Binder design against the DUF7448 domain-containing protein from Leyella stercorea

Target sequence: MFLGFENYRDIDVLKGKTLVSVDRGLYDSNDALFFKTADREFYIMTHNQDCCENVYIDDICGDFADLLNEEILTAEELNNDYPVDEECIEDTYTWTFYHLATFHGDVTIRWFGTSNGYYSESAGFYKISEEDYNVHVNKNSL

Starting binder sequence: GEVEMNINATIQNYKELDRLLIKLYKAAKKFKRRGIKAYFDINLILYAKDEKEKERMLKLIEWFIEEMKKLPNVKKIDVTVEMYFKPQ

The two are predicted to dock like this:
Amino acid sequence: MFLGFENYRDIDVLKGKTLVSVDRGLYDSNDALFFKTADREFYIMTHNQDCCENVYIDDICGDFADLLNEEILTAEELNNDYPVDEECIEDTYTWTFYHLATFHGDVTIRWFGTSNGYYSESAGFYKISEEDYNVHVNKNSL
Amino acid sequence: GEVEMNINATIQNYKELDRLLIKLYKAAKKFKRRGIKAYFDINLILYAKDEKEKERMLKLIEWFIEEMKKLPNVKKIDVTVEMYFKPQ
Repeated sequence: MFLGFENYRDIDVLKGKTLVSVDRGLYDSNDALFFKTADREFYIMTHNQDCCENVYIDDICGDFADLLNEEILTAEELNNDYPVDEECIEDTYTWTFYHLATFHGDVTIRWFGTSNGYYSESAGFYKISEEDYNVHVNKNSL
Repeated sequence: GEVEMNINATIQNYKELDRLLIKLYKAAKKFKRRGIKAYFDINLILYAKDEKEKERMLKLIEWFIEEMKKLPNVKKIDVTVEMYFKPQ
């Protein structure tokens, strides 16, 4: 499975979509969430490992059941960066929040990342094929 | 504030191009969050193994330019490409 700019998507592509499942698992030893829509689109939220960064799901607030079978009204990404030194462009910490909401409720997925500032410290959201979705969801359901 | 991003890169394959472009796109989004206006001047020397990889690289660059233009803080996005084929 290839994860790159070719299939990188802003989370707001989910606005107006209906999710039928969200599955938590792993991708390449990193935390992952797998999304399936009613119109048979498939997405992964994960960190695509570059080198020496450490990026993981710190917390999930809310119940994914509240997102299912209802139109997504809110789909947002917010990042907070904490630089080591204001004179340096290096970031030590990155918090990434994905906020998804329907009429039934909302879920916030909080990611935490650290590095030396040269590697990506954020999660990404990627459109994937049905085949890749099925392979990875089945693998994580053991 | 403002930032001028002058990028000169020699790219050996599609994966290297994709990795560079996603890093630049993410940087532009980071500048947006900080209220920083960004000016990009990107000069690429690309080596493709065949016509298929060349077409894929050019489509990805076109997509990248379209996505960068959607960012309100990106005030300039100029991409210059020199394309070569690898020896077989």

All structures and binding effects described here were computed, not observed in experiments.

The first design swapped the binder's Trp63 to Glu in helix 2, where the indole had packed against target Phe5. Predicted binding was improved, and this became the current lead. Glu63 only grazed Phe5, and binder Arg33 lost its hydrogen bond to target Asn79. These contacts did not explain the gain, but they suggested that the large ring was dispensable.

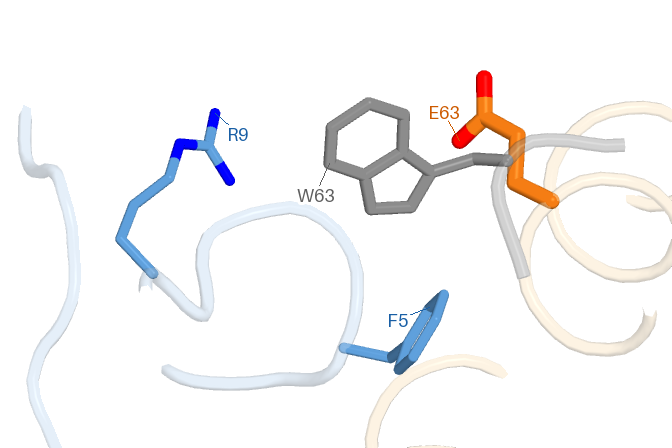
Trp63 to Glu near target Phe5 and Arg9, with the old side chain gray, the new one orange and target residues blue. Each close-up shows one of several predicted models, with close polar atoms joined by dashes; only those that persist from model to model count as bonds in the text.

Next came Ala9 to Glu in strand 1 and Lys15 to Glu in helix 1. Ala9 had no steady target contact, while Lys15 lay against target Phe2. The pair was expected to help, and both swaps joined Glu63 in the current lead. Glu9 made no steady contact either, Glu15 stayed on Phe2, and binder Arg34 gained hydrogen bonds to the target backbone at Pro83, Asp85 and Cys88. Neither swap could be credited alone.

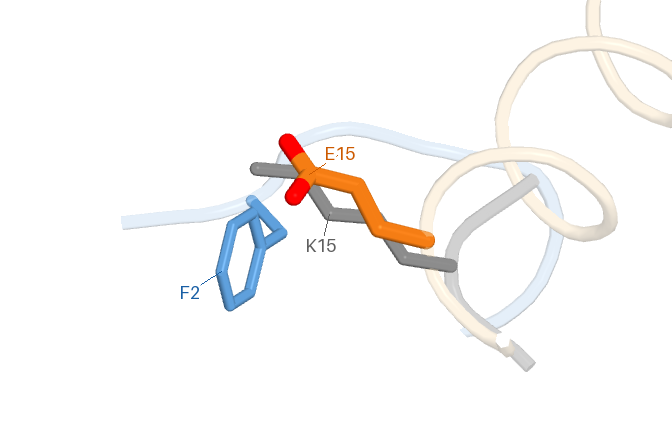
Lys15 to Glu beside target Phe2.

Asp18 to Gln was paired with Arg19 to Tyr in helix 1. Asp18 had touched target Gly4 and hydrogen-bonded to the backbone of Phe5 and Glu6, while Arg19 bonded to target Asn48 and the Gln49 backbone. The design was far inferior to the current lead by the score. Gln18 lost a bond to the Phe5 backbone, and Tyr19 merely packed on Asn48, though it still bonded to Gln49. Poorer hydrogen bonding at either site may have been responsible.

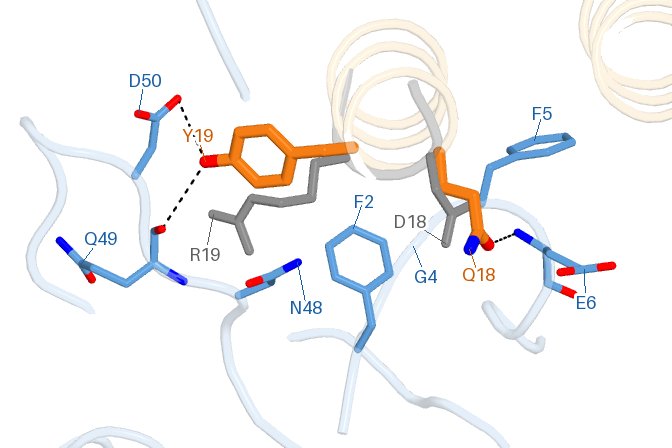
Asp18 to Gln and Arg19 to Tyr with target Phe2, Gly4, Phe5, Glu6, Asn48, Gln49 and Asp50.

Arg34 to Met changed the helix 1 residue that rested on target Asp81 and bonded to the backbone of the following loop. Predicted binding was essentially unchanged, and the current lead was kept. Met34 held the Asp81 contact without the hydrogen bonds, suggesting that those bonds added little and that a long, flexible side chain sufficed.

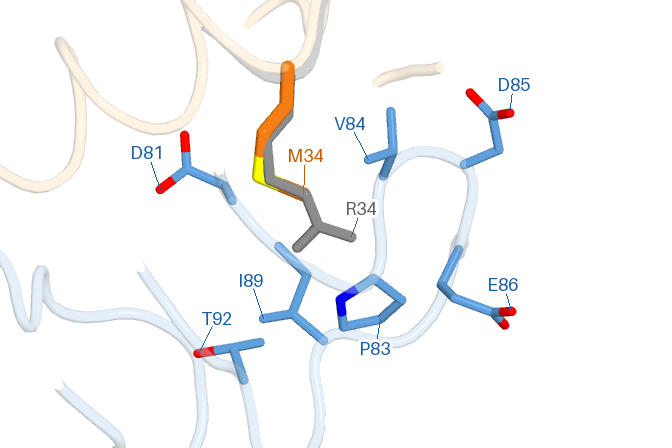
Arg34 to Met near target Asp81, Pro83, Val84 and Asp85.

Another design combined Ile7 to Arg in strand 1 with Arg33 to Tyr in helix 1. Ile7 had brushed target Tyr119, and Arg33 had packed on target Asn79 and formed a salt bridge with Asp81. This was expected to be a much weaker binder. Arg7 just reached target Tyr118, while Tyr33 stayed on Asn79 and bonded to the Glu77 backbone. Its salt bridge was gone, although binder Arg34 picked one up with Asp81. Placing a charge at a hydrophobic strand position could also have disturbed the fold.

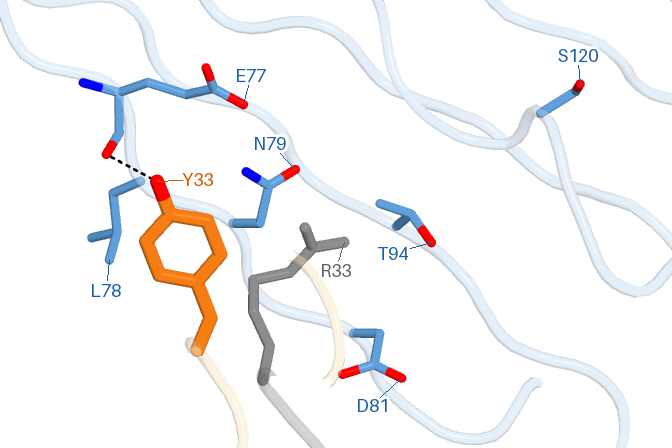
Arg33 to Tyr near target Glu77, Asn79 and Asp81.

Leu60, which packed on target Phe5 and Glu6 from helix 2, was swapped to Phe. Predicted binding was reduced. The ring touched the same residues, but binder Phe31 and Ile36 lost contact with target Tyr118 and Glu86. The extra bulk may have altered how the binder sat.

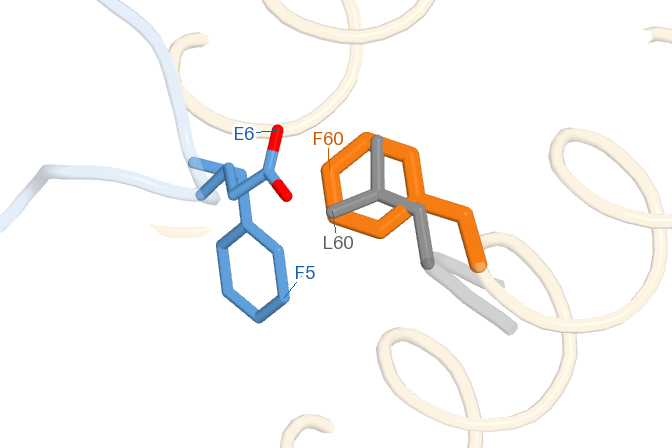
Leu60 to Phe beside target Phe5 and Glu6.

Lys29 to Ala in helix 1 came with Phe64 to Met in helix 2. The lysine had hydrogen-bonded to target Tyr8, and the phenylalanine had packed on target Phe5. Together the swaps were expected to hurt. Met64 still reached Phe5, but Ala29 made no steady contact, and binder Tyr25 also slipped off Tyr8. A looser hold on either target ring was a plausible cause.

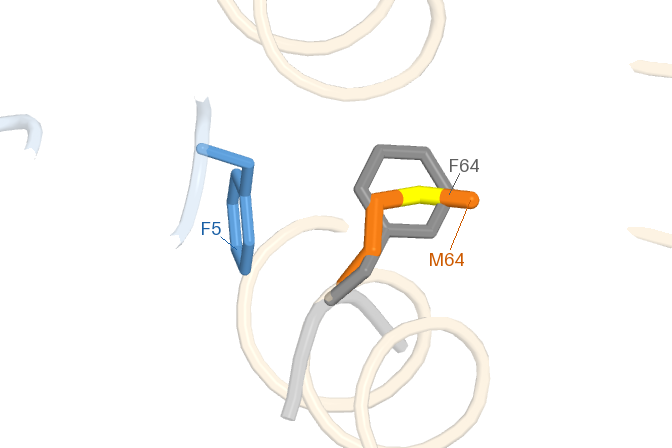
Phe64 to Met beside target Phe5.

Glu15, lying against target Phe2, was then swapped to Leu. By the score, the result was inferior to the current lead. Leu15 also packed on Phe2, while binder Arg34 lost its backbone bonds, a loss the Met34 design had tolerated. The contacts gave no clear reason, but a more hydrophobic neighbor for Phe2 brought no apparent benefit.

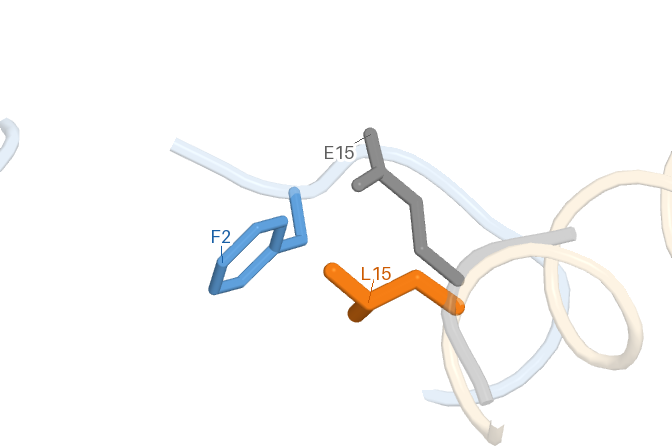
Glu15 to Leu beside target Phe2.

Tyr14 to Leu and Lys30 to Tyr were tried together in helix 1. Tyr14 had packed on and hydrogen-bonded to target Glu6, while Lys30 bonded to target Thr92 and paired with Glu121. Predicted binding was greatly reduced. Leu14 had no steady partner, and Tyr30 packed on target Asp81 and Tyr119 without the lysine's polar links. Both swaps removed bonds to acidic side chains, which packing probably could not replace.

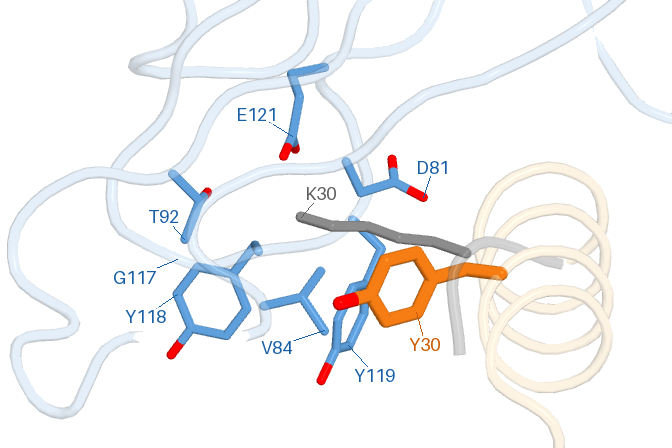
Lys30 to Tyr among target Asp81, Thr92, Tyr119 and Glu121.

Glu15 to Arg revisited the position against target Phe2. A weaker binder was expected. Arg15 kept that contact, and binder Arg34 traded its earlier backbone bonds for one to target Ile89. Since Glu outranked both Leu and Arg, a negative charge may have suited this position, although no charged target partner explained why.

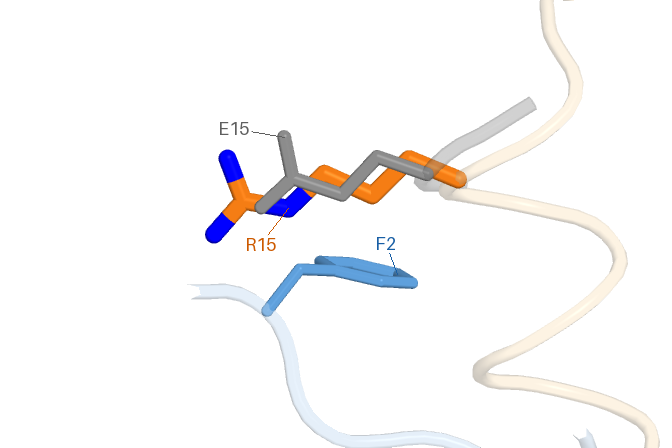
Glu15 to Arg beside target Phe2.

Gly1 to Tyr at the binder's N-terminus accompanied Tyr25 to Trp in helix 1. The Gly1 backbone had bonded to target Glu86, and Tyr25 had packed on target Phe5 and Tyr8. The combination was expected to hurt considerably. Tyr1 lost the bond and only skimmed target Ile89, Trp25 kept both aromatic partners, and binder Phe31 left target Tyr118. Added bulk at either position may have strained the fit.

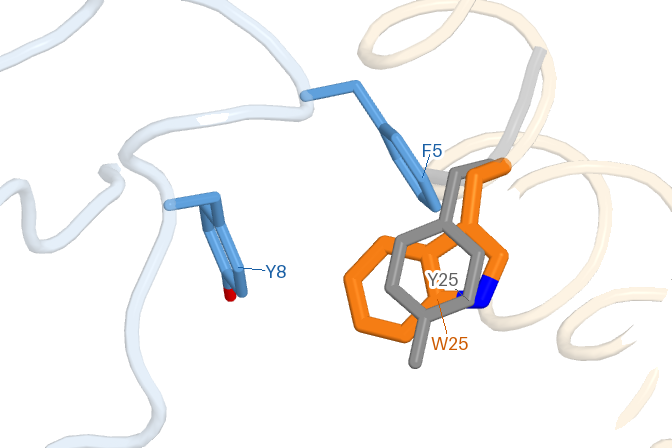
Tyr25 to Trp against target Phe5 and Tyr8.

Lys23 to Arg and Lys29 to Ile followed, both in helix 1. Lys23 had packed on target Asp50 and Tyr119, forming a salt bridge with the former, and Lys29 had bonded to target Tyr8. This design was inferior by the score. Arg23 reproduced the lysine's contacts, whereas Ile29 had no steady partner. As with Ala29, the missing Tyr8 bond was a likely cause, though neither swap at 29 was tested alone.

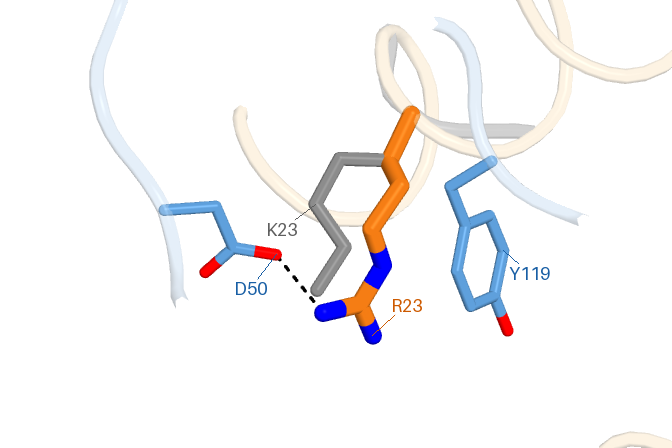
Lys23 to Arg beside target Asp50 and Tyr119.

Arg34 to Glu was combined with Ile36 to Val in the loop after helix 1. Arg34 had contacted target Asp81 and the nearby loop backbone, and Ile36 had leaned on target Glu86. Predicted binding was reduced. Glu34 put a negative charge close to Asp81, and the shorter Val36 lost its contact. Because neutral Met34 had been tolerated, repulsion or the lost packing seemed likelier causes than the missing arginine.

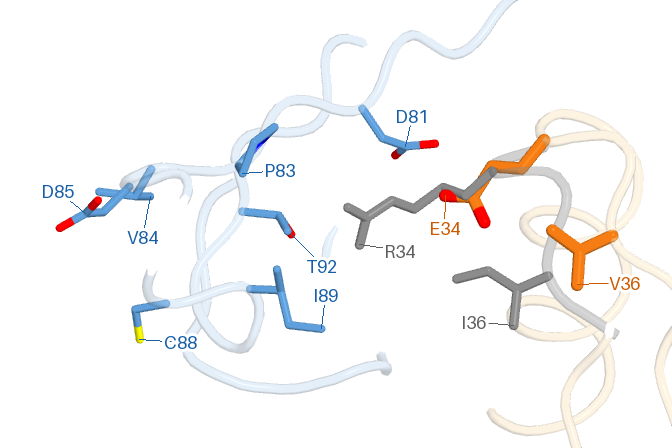
Arg34 to Glu and Ile36 to Val near target Asp81, Pro83, Val84 and Asp85.

Leu21 to Asn and Ile22 to Lys altered the middle of helix 1. Both original residues had packed on target Phe5, with Ile22 also touching Gly4 and Tyr8. The design was far inferior by the score. No reliable binding pose emerged, so new contacts could not be assigned. Polar and charged groups probably could not replace the hydrophobic surface around Phe5.

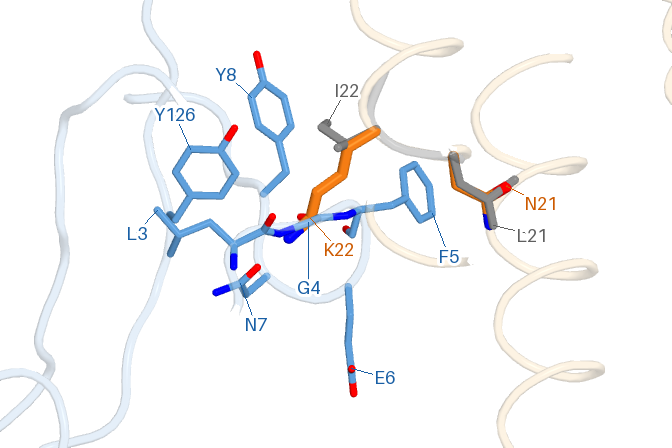
Leu21 to Asn and Ile22 to Lys, laid onto the current lead's pose near target Gly4, Phe5 and Tyr8.

Arg33 to Glu and Arg34 to Tyr replaced the neighboring arginines that touched target Asp81, with Arg33 supplying the salt bridge and also packing on Asn79. The result was expected to bind much more weakly. The pose shifted, neither new residue held a steady contact, and even the main-chain bond between binder Asp18 and target Phe5 disappeared. Turning this end of the helix from positive to negative probably set it against an acidic target surface.

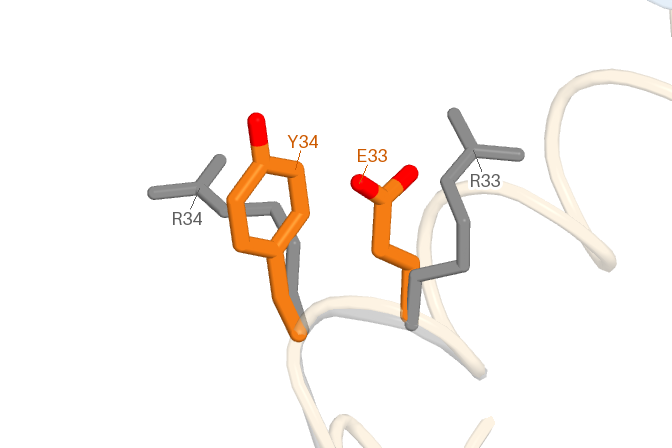
Arg33 to Glu and Arg34 to Tyr, with the old binder laid onto the new pose and no target residue close enough to draw.

Leu24 to Trp in helix 1 was paired with Arg34 to Val. Leu24 had packed on target Tyr119, and Arg34 on target Asp81 while bonding to the loop beyond. These swaps were expected to hurt. Trp24 made no steady contact, Val34 touched target Val84 instead, and binder Met5 lost target Tyr118. The indole may have fitted poorly, or valine may have been too short to act as methionine had.

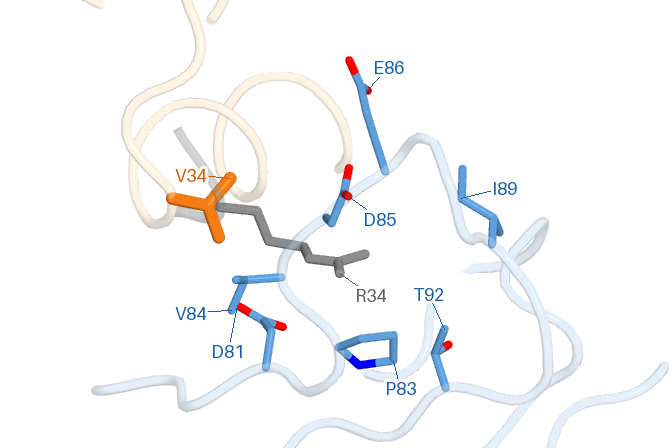
Arg34 to Val near target Asp81, Pro83, Val84 and Asp85.

Asp18 to Thr changed the residue that touched target Gly4 and bonded to the backbone of Phe5 and Glu6, close to Glu6's like charge. Predicted binding was sharply reduced. Thr18 kept those bonds and added contact with target Phe2, so the contacts did not explain the loss. A short carboxylate may cap the backbone NH groups at the start of this target helix better than a neutral side chain, which would also fit the Gln18 result.

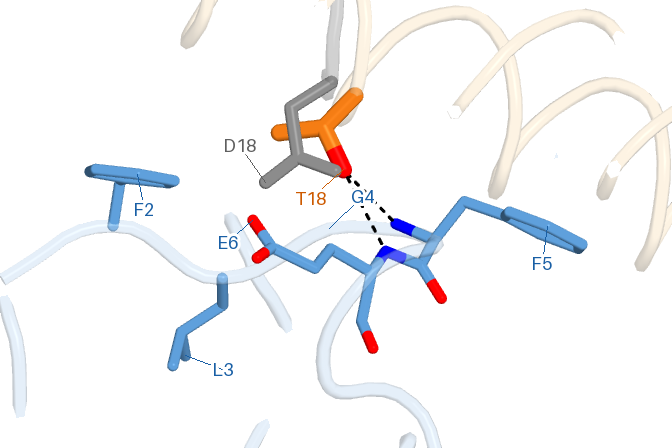
Asp18 to Thr beside target Phe2, Gly4, Phe5 and Glu6.

The best design overall carried Ala9 to Glu, Lys15 to Glu and Trp63 to Glu. It was far superior to the starting binder by the score, and its interface was predicted with confidence.

Final binder sequence: GEVEMNINETIQNYEELDRLLIKLYKAAKKFKRRGIKAYFDINLILYAKDEKEKERMLKLIEEFIEEMKKLPNVKKIDVTVEMYFKPQ

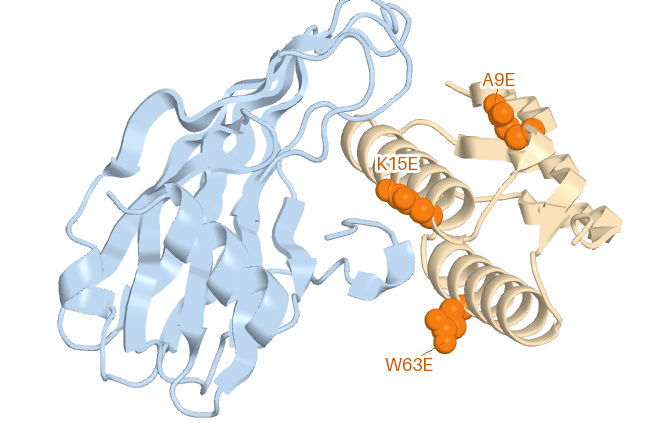
The final complex, with the target pale blue, the binder pale orange and side chains that differ from the start as orange spheres.

The predictions favored a hydrophobic surround for target Phe5 and Tyr8, built from binder Leu21, Ile22, Tyr25, Leu60 and Phe64, with Asp18 against the backbone of target Phe5 and Glu6. Single swaps supported Asp over Thr at 18, Leu over Phe at 60, Glu over Leu or Arg at 15, and Glu over Trp at 63.

Paired swaps, which gave less certain evidence, favored keeping hydrogen-bond donors at binder positions 14, 19 and 29, facing target Glu6, Asn48 and Tyr8, and positive side chains at 30 and 33, facing target Glu121 and Asp81. Binder Lys23 paired with target Asp50, Leu24 packed on target Tyr119, and position 34 accepted either Arg or Met. The predictions argued against polar residues at 21 and 22, acids at 33 and 34, and larger aromatics at positions that already packed against the target.